Redesigning a nanobody against a Campylobacter Mrr domain protein

An exposed strand poses a particular chemical problem: its backbone offers hydrogen bonds only to a partner held in register, while the greasy and polar side chains around it each need suitable company. The site on this target, a Campylobacter protein containing a type IV restriction endonuclease Mrr domain, combines such a strand with a helix and neighboring loops. Every structure and binding verdict here comes from computation, not from experiment.

Target sequence: MVEYIISFGLGSILTSGYFYIEIKKLNKQKEQEKIEKEKYIEELKQANIDKGIKYEFQIGRHFKGLGYKVYMKGVKEGKKDMGIDIIAYKDKEVLLIQCKNSIYPLKQDLIRKFIGDCHMYEKENNKYLNNKIIKRVIVSNSNMDKGCELYFQQHKVECNFLQIKEN

Starting nanobody: QVQLVESGGGLVQAGGSLRLSCAASGSISSKNIMGWYRQAPGKQRELVATITSGGSTNYADSVKGRFTISRDNAKNTVYLQMNSLKPEDTAVYYCRHLDYSSTYRWFYWGQGTQVTVSS

Modelled complex:
């Protein structure tokens, strides 16, 4: 009787220990997969940031080739000034430029945000800009979508747009 | 690039008429909107009238029935016929050209022409 109780008890302990070890292995494997997935996502984010920076330099060179003096605001000032990437100067003209390097069509929400950012910049820098012709420019790898085109037609917002394919 | 040259401004008595012209030259898209804006001293620039390359027009309420916008696509020229002029129509009148497509949207402005309506 006692030998069966002890043997049965030890078998249950070993079986429980086995399942505990297997569960712990599965949890460790799940955690490692999560870490690798998070690392892969972060690498994709960094590659997209680098692609965006390369595009900004491409667009900067484009306007420099047209005779503008170019300030790479986004690169030099970092993410905090994400609304305006480039400021280009020529004679009385000042271009406030946002660059968008995406395979997806430009949407009107980005235009509204950009115009708000430009208004704030113009207000904060009025002393330097009050005698200049200011143009707001979105340069995009992709076209406008239909909603964006209609928005421009209906709202008479003074914002320029150029599609320039990435190299 | 698009260049705009306005003409036809001047001094006129109240109740009189003027016709403004704006000739566009350069690389002009088949889809564009031309229009007239005005700015009186101490005021913001305001819309007066627009016309699309397809002929659709839009007018500010203050000029409806008195002003007529038209265009000659062959000459890339827009006209503003201004009748029954009032002293409050006194302003610098600017031509604007919006050149556009799905890949391009760019505004161009003329240097303006003065319209003065004496009472």
């Amino acid at each position: 009787m006692v030998e069966y109780i002890i043997s049965f008890g030890l078998g249950s302990i070993l079986t429980s220990g086995y399942f505990y070890i297997e569960i712990k292995k599965l949890n460790k494997q799940k955690e490692q997969e999560k870490i690798e997935k998070e690392k892969y996502i972060e690498e994709l984010k960094q590659a997209n940031i680098d692609k965006g920076i390369k595009y900004e330099f491409q667009i900067g060179r484009h306007f420099k080739g047209l005779g503008y003096k170019v300030y790479m605001k986004g690169v030099k000032e970092g993410k905090k000034d994400m609304g305006i990437d480039i400021i280009a100067y020529k004679d009385k003209e000042v271009l406030l430029i946002q660059c968008k390097n995406s395979i997806y069509p430009l949407k009107q929400d980005l235009i509204r945000k950009f115009i708000g950012d430009c208004h704030m910049y113009e207000k904060e820098n009025n002393k330097y800009l009050n005698n200049k012709i200011i143009k707001r420019v979105i340069v995009s790898n992709s076209n406008m979508d239909k909603g964006c085109e209609l928005y421009f037609q209906q709202h008479k917002v003074e914002c320029n747009f150029l599609q320039i394919k990435e190299n | 690039q698009v260049q705009l040259v306005e003409s036809g401004g001047g001094l006129v008595q109240a109740g009189g008429s003027l016709r403004l012209s704006c000739a566009a030259s350069g690389s002009i898209s088949s889809k564009n909107i031309m229009g007239w804006y005005r700015q009186a001293p101490g005021k913001q620039r305001e819309l007066v009238a627009t016309i699309t390359s397809g002929g659709s027009t839009n007018y500010a309420d203050s000029v409806k029935g008195r002003f007529t916008i038209s265009r000659d696509n062959a000459k890339n020229t827009v006209y503003l016929q201004m009748n029954s002029l009032k002293p409050e129509d006194t302003a610098v009148y600017y031509c604007r050209h919006l050149d556009y497509s799905s890949t391009y949207r760019w505004f161009y402005w003329g240097q303006g022409t003065q319209v003065t309506v004496s009472s």

Residues are numbered sequentially along each chain, not by an antibody scheme. Each mutant is compared with the template, meaning the best design so far, and all mutations are in the binder.

The starting nanobody meets the target through CDR3. Its Thr103 and Arg105 pair backbone to backbone with target Gln163 and Phe161, and the Phe107 backbone hydrogen-bonds to target Asn160. Between them, Tyr104 rests on target Leu162, and Trp106 covers target Lys135, Val137, Asn160 and Leu162.

Arg105Asn is predicted to destabilize the complex severely. The arginine lies against target Phe152 and Phe161 and hydrogen-bonds to the backbone of Phe152, Val157 and Cys159. Asparagine is probably too short to replace those bonds, and with nothing else changed the mutant has no reliable placement.

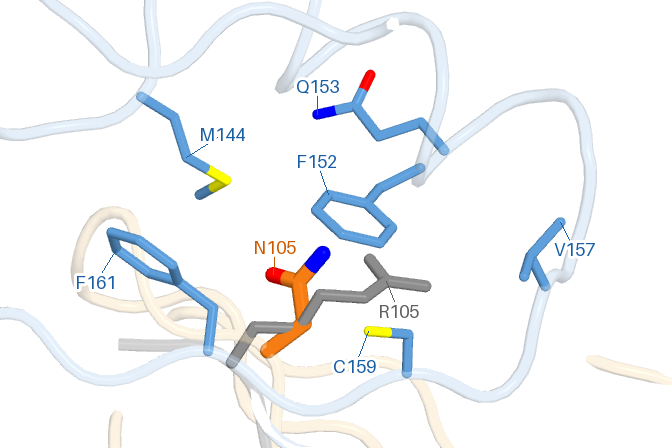
Arg105Asn overlaid on the template's pose near target Phe152, Val157, Cys159 and Phe161, with the old side chain gray, the new one orange and target residues blue. Each close-up shows one of several predicted models, with close polar atoms joined by dashes; a bond that most other predictions lack is treated as absent in the text.

Arg105Lys comes out far behind in the prediction, and its pose is uncertain. Lysine keeps the positive charge but lacks the flat, branched guanidinium group, which suggests that charge alone cannot stand in for arginine's hydrogen bonds to the target backbone.

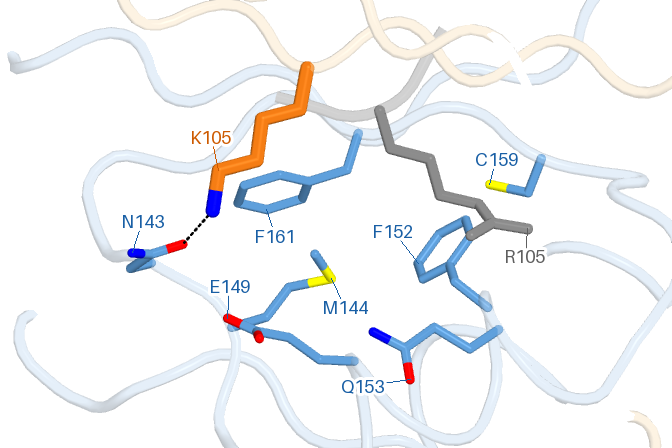
Arg105Lys beside target Met144, Glu149, Phe152 and Phe161.

Thr103Asn + Arg105Asn is a much poorer predicted binder. Besides removing the arginine, it replaces the threonine lying against target Gln163. No dependable pose emerges, so the added amide at 103 is evidently not enough to offset the change at 105.

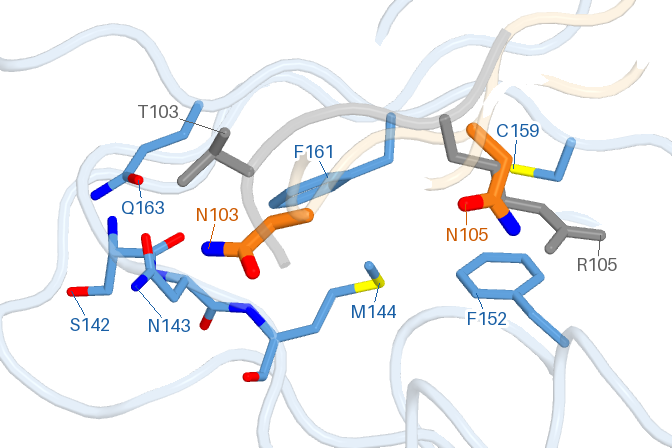
Thr103Asn + Arg105Asn overlaid on the template's pose, with target Asn143, Phe152, Phe161 and Gln163.

Ser102Asp + Tyr104Ala + Arg105Gln + Phe107Pro is predicted to diminish binding greatly. The mutant, which cannot be placed with confidence, gives up the arginine and the rings that meet target Leu162, Glu158 and Cys159. Proline also lacks a backbone NH, which may spoil the bond to target Asn160. Any of these could contribute.

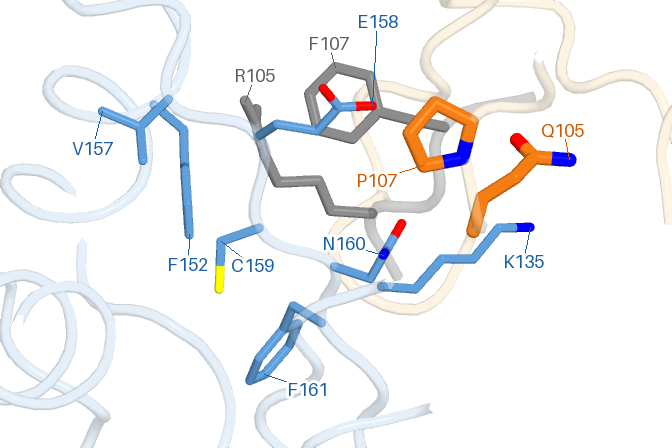
Arg105Gln and Phe107Pro on the template's pose, with target Phe152, Glu158, Cys159 and Asn160.

Tyr100Phe + Ser102Ala + Thr103Glu + Arg105Lys is predicted to bind more weakly. Binder Tyr100 and Ser102 only graze the target, whereas Thr103 and Arg105 sit on its strand. The setback is smaller than with Arg105Lys alone, but without a trustworthy pose the contacts cannot say why.

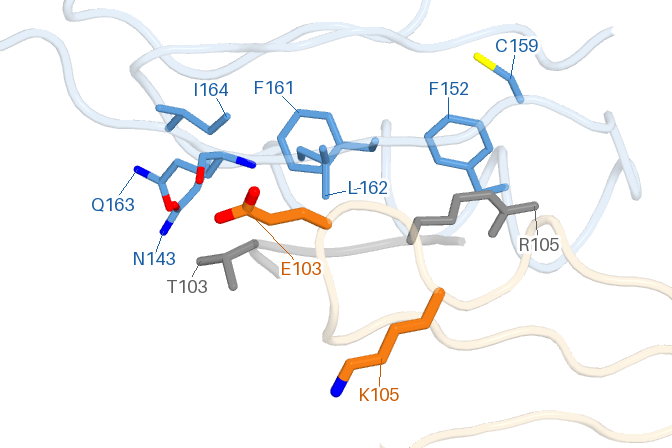
Thr103Glu and Arg105Lys on the template's pose, with target Phe152, Phe161 and Gln163.

With Arg105Ser, predicted binding is far weaker. A small hydroxyl side chain can hardly span the distance to the backbone of target Val157 and Cys159 or cover Phe152 as arginine does. That is an inference from the old contacts, since the new arrangement is unresolved.

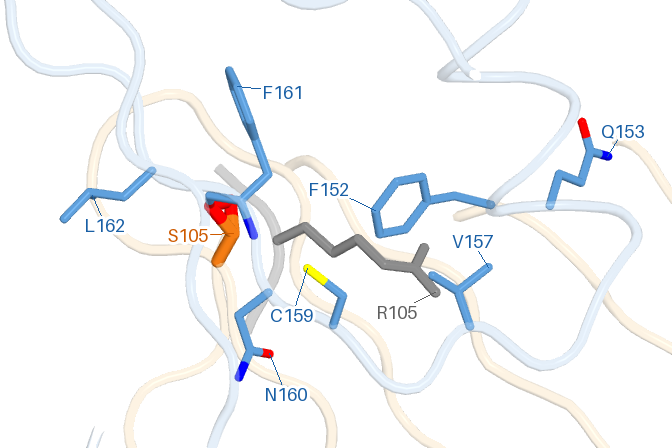
Arg105Ser near target Phe152, Val157, Cys159 and Phe161.

Ile33Thr + Met34Arg + Thr103Asn + Arg105His comes out about level in the prediction, and the template stays. Asn103 keeps threonine's contacts with target Gln163. His105 retains the backbone pairing with target Phe161 and leans on Met144 and Phe152, although arginine's side-chain bonds are gone and binder Trp106 leaves target Leu162. Neither CDR1 position touches the target steadily. Arginine is therefore replaceable in some combinations.

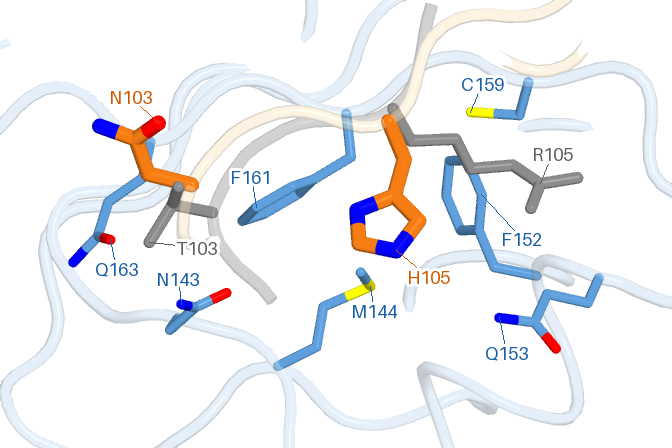
Thr103Asn and Arg105His with target Met144, Phe152, Phe161 and Gln163.

Asn58Lys + Tyr100Trp + Tyr104Lys + Phe107Tyr is predicted to destabilize the complex greatly, leaving no clear binding mode. Lys104 puts a charge where a ring covered target Leu162, and Tyr107 adds a hydroxyl near target Glu158 and Cys159. Either might be costly, but their effects cannot be separated from those at 58 and 100.

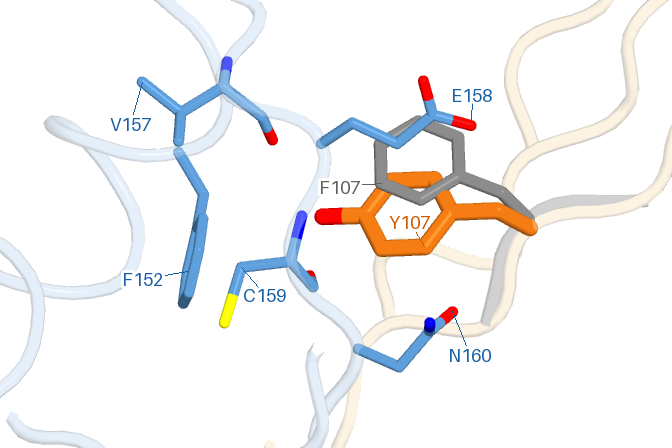
Phe107Tyr on the template's pose, beside target Glu158, Cys159 and Asn160.

Thr103Phe makes a far poorer predicted binder. Threonine sits against polar target Gln163 while their backbones pair. A large, hydrophobic ring may be hard to fit there without disturbing that pairing, though the modelled pose is too uncertain to show it.

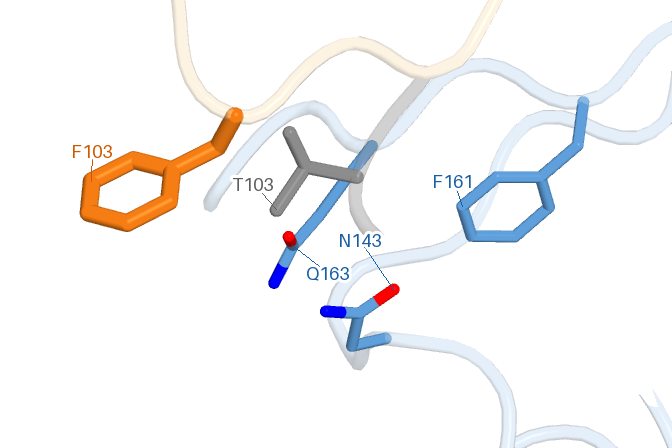
Thr103Phe with target Asn143, Phe161 and Gln163.

Arg105Phe falls far behind in the prediction. A ring might seem a natural partner for target Phe152 and Phe161, yet no convincing complex forms. In this template, aromatic surface apparently does not repay the loss of arginine's hydrogen bonds.

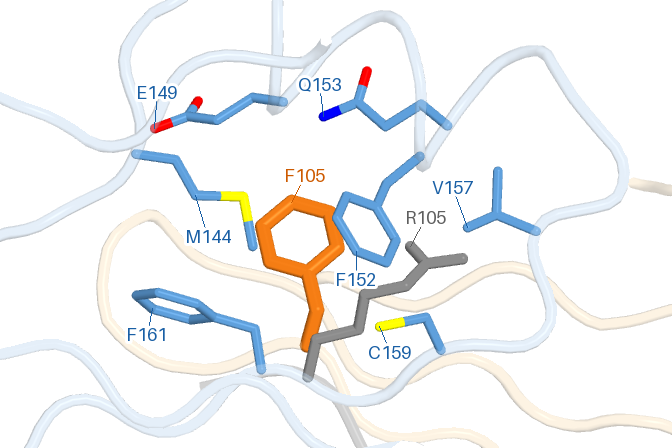
Arg105Phe among target Met144, Phe152, Val157 and Phe161.

Thr50Gly + Tyr100Thr is predicted to bind much more weakly. Thr50 in CDR2 has no steady target contact, Tyr100 only brushes target Gln153, and the mutant's position is unsettled, so contacts explain little. Glycine and the loss of a ring may weaken the nanobody's support for its own loops.

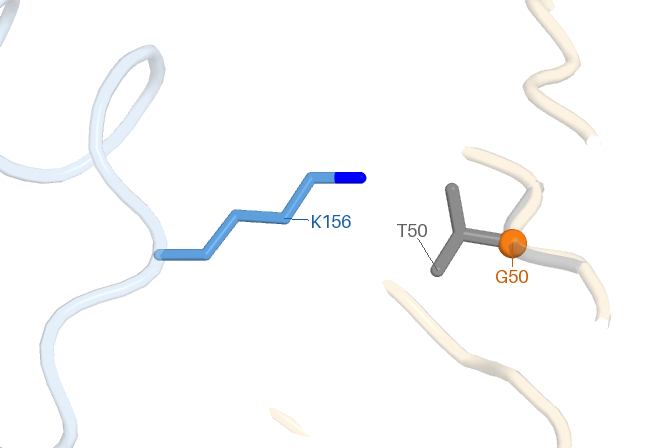
Thr50Gly on the template's pose, with target Lys156.

Ser102Arg is predicted to diminish binding. The serine lies just within reach of target Asn143, Met144, Glu149 and Phe161. Arginine could in principle pair with Glu149, but no reliable pose supports such a bridge, and the cause of the loss is unclear.

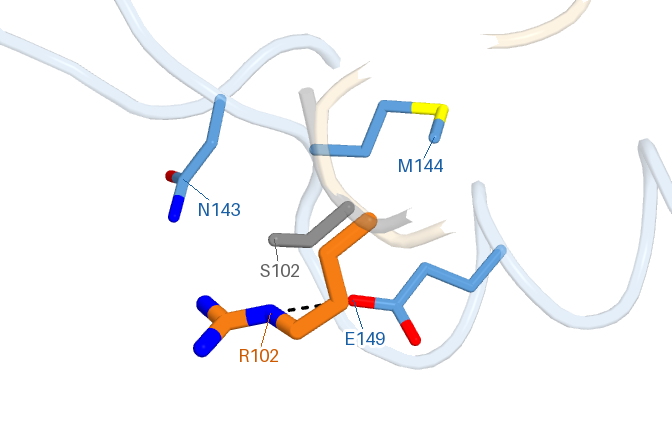
Ser102Arg beside target Asn143, Met144 and Glu149.

Ser102Glu + Thr103Ser + Trp106His + Phe107Tyr comes out far behind in the prediction, with no well-defined pose. Histidine offers much less surface than tryptophan to target Lys135, Val137 and Leu162, and Glu102 would bring a like charge near target Glu149. Both are plausible costs, but neither is tested alone.

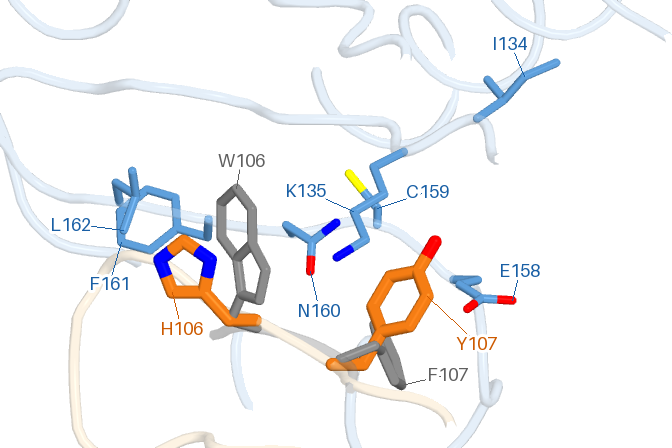
Trp106His and Phe107Tyr on the template's pose, with target Lys135, Glu158, Asn160 and Leu162.

For Ser102Val + Thr103His, the prediction is a greatly destabilized complex. Both mutations add bulk where CDR3 approaches target Asn143 and Gln163. The ring at 103 recalls Thr103Phe, but valine may share the blame, and the new contacts cannot be read with confidence.

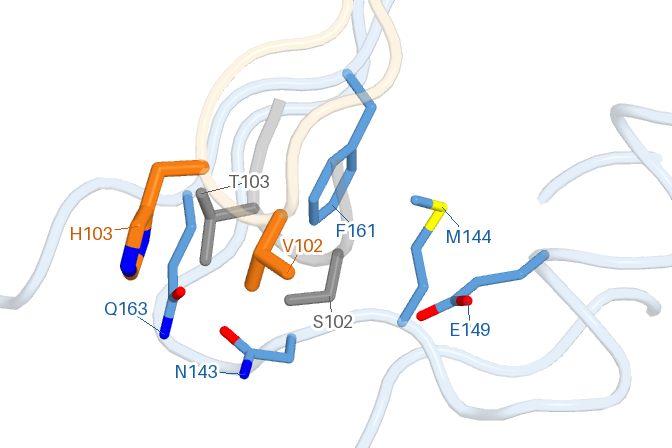
Ser102Val + Thr103His on the template's pose, with target Asn143, Met144, Glu149 and Gln163.

Ser56Arg + Ser102Lys + Thr103Asn + Arg105Asn is predicted to bind far more tightly and becomes the template. Where serine made only glancing contact, Lys102 lies against target Asn143, pairs backbones with Met144 and hydrogen-bonds through its own backbone to Glu149. Asn103 keeps the backbone pairing with target Gln163 and adds a side-chain bond to it, while Asn105 still pairs with target Phe161 and touches Phe152. Elsewhere, binder Tyr37, Leu98 and Phe107 gain packing against target His155, Gln153 and Asn160 respectively, and Trp106 loses target Leu162.

The two asparagines alone are strongly unfavorable in the prediction, so the reversal requires Lys102, Arg56 or both. Arg56 has no steady target contact, which makes the extended backbone bonding at 102 the likelier explanation, though no mutant isolates it.

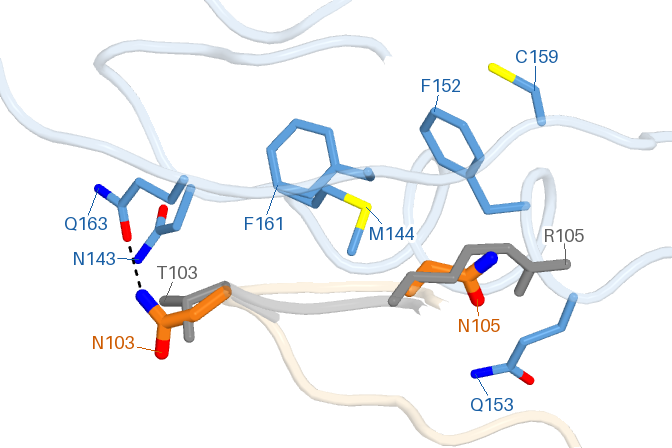
Thr103Asn and Arg105Asn with target Asn143, Met144, Phe152, Phe161 and Gln163.

Ser29Phe is predicted to boost binding and is carried forward. Neither residue at this CDR1 position makes lasting contact with the target. Binder Asn103 trades its side-chain hydrogen bond to target Gln163 for packing, which does not obviously explain the gain; an indirect effect on loop shape is possible.

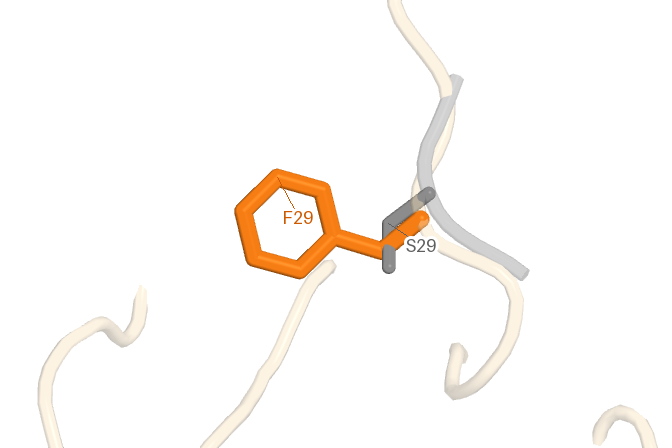
Ser29Phe, with no target residue close enough to be drawn.

Met34Arg + Phe107Ile is predicted to stabilize the complex, and both mutations join the template. Ile107 keeps the backbone bond to target Asn160 and the contact with Glu158, but gives up the ring's packing against Cys159 and Asn160. Target Glu158 now forms a salt bridge with binder Arg96 and gains a hydrogen bond and packing from binder Trp109. The smaller side chain may let these partners close around the carboxylate, although Arg34, with no steady target contact, could help indirectly.

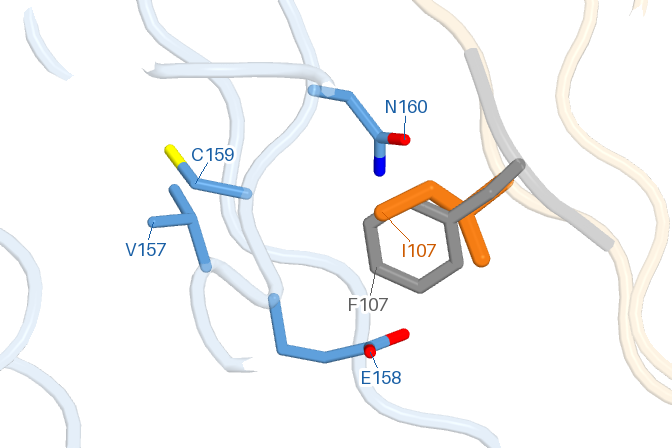
Phe107Ile with target Val157, Glu158, Cys159 and Asn160.

Ile33Arg is a much poorer predicted binder and is not kept. In the current template, Ile33 rests against target Gln153 on the helix. A long, charged side chain may fit poorly in that spot, but the mutant yields no credible pose to confirm this.

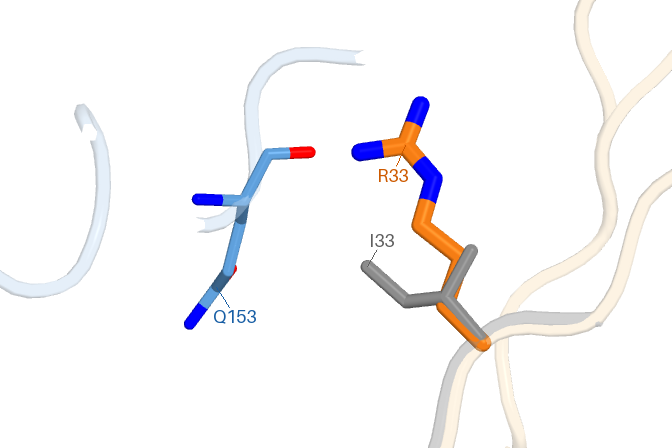
Ile33Arg on the template's pose, beside target Gln153.

The best design overall carries Ser29Phe + Met34Arg + Ser56Arg + Ser102Lys + Thr103Asn + Arg105Asn + Phe107Ile. It is a far better predicted binder than the starting nanobody, and its interface is modelled with confidence.

Final sequence: QVQLVESGGGLVQAGGSLRLSCAASGSIFSKNIRGWYRQAPGKQRELVATITSGGRTNYADSVKGRFTISRDNAKNTVYLQMNSLKPEDTAVYYCRHLDYSKNYNWIYWGQGTQVTVSS

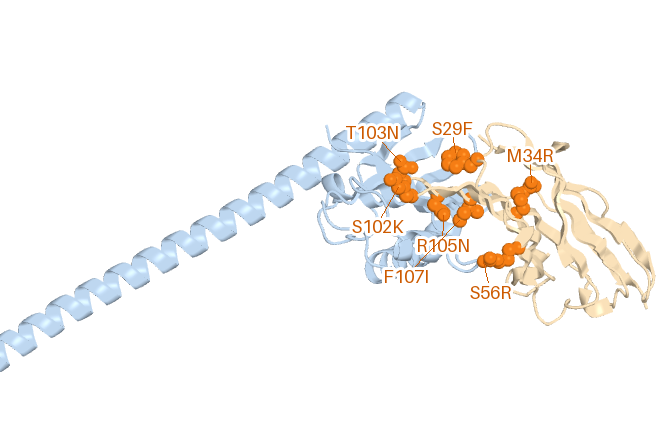
The whole final complex, with the target pale blue, the binder pale orange and side chains that differ from the start as orange spheres.

The predictions favor a CDR3 that runs along the target's backbone, with binder positions 102, 103, 105 and 107 hydrogen-bonding through their own backbone to target Met144, Gln163, Phe161 and Asn160. Lys102, Asn103 and Asn105 are favored as a set, together with Arg56. In the starting context, every single replacement of Arg105 that is tried carries a large predicted cost, so a shorter residue there appears to need supporting mutations.

Around that core, the favored design keeps aromatic Tyr104 on target Leu162 and Trp106 over target Lys135, Val137 and Asn160. It surrounds target Glu158 with aliphatic Ile107, cationic Arg96 and the hydrogen-bond donor Trp109. Hydrophobic and aromatic side chains cover the flank, with Ile33, Leu98 and Tyr100 on target Gln153, and Tyr37 and Leu47 on target His155. Phe29 is also favored despite lacking steady contact. The predictions argue against arginine at 33 or 102 and a ring at 103 and, less certainly because the mutations come in groups, against proline at 107 or giving up the large aromatics at 104 and 106.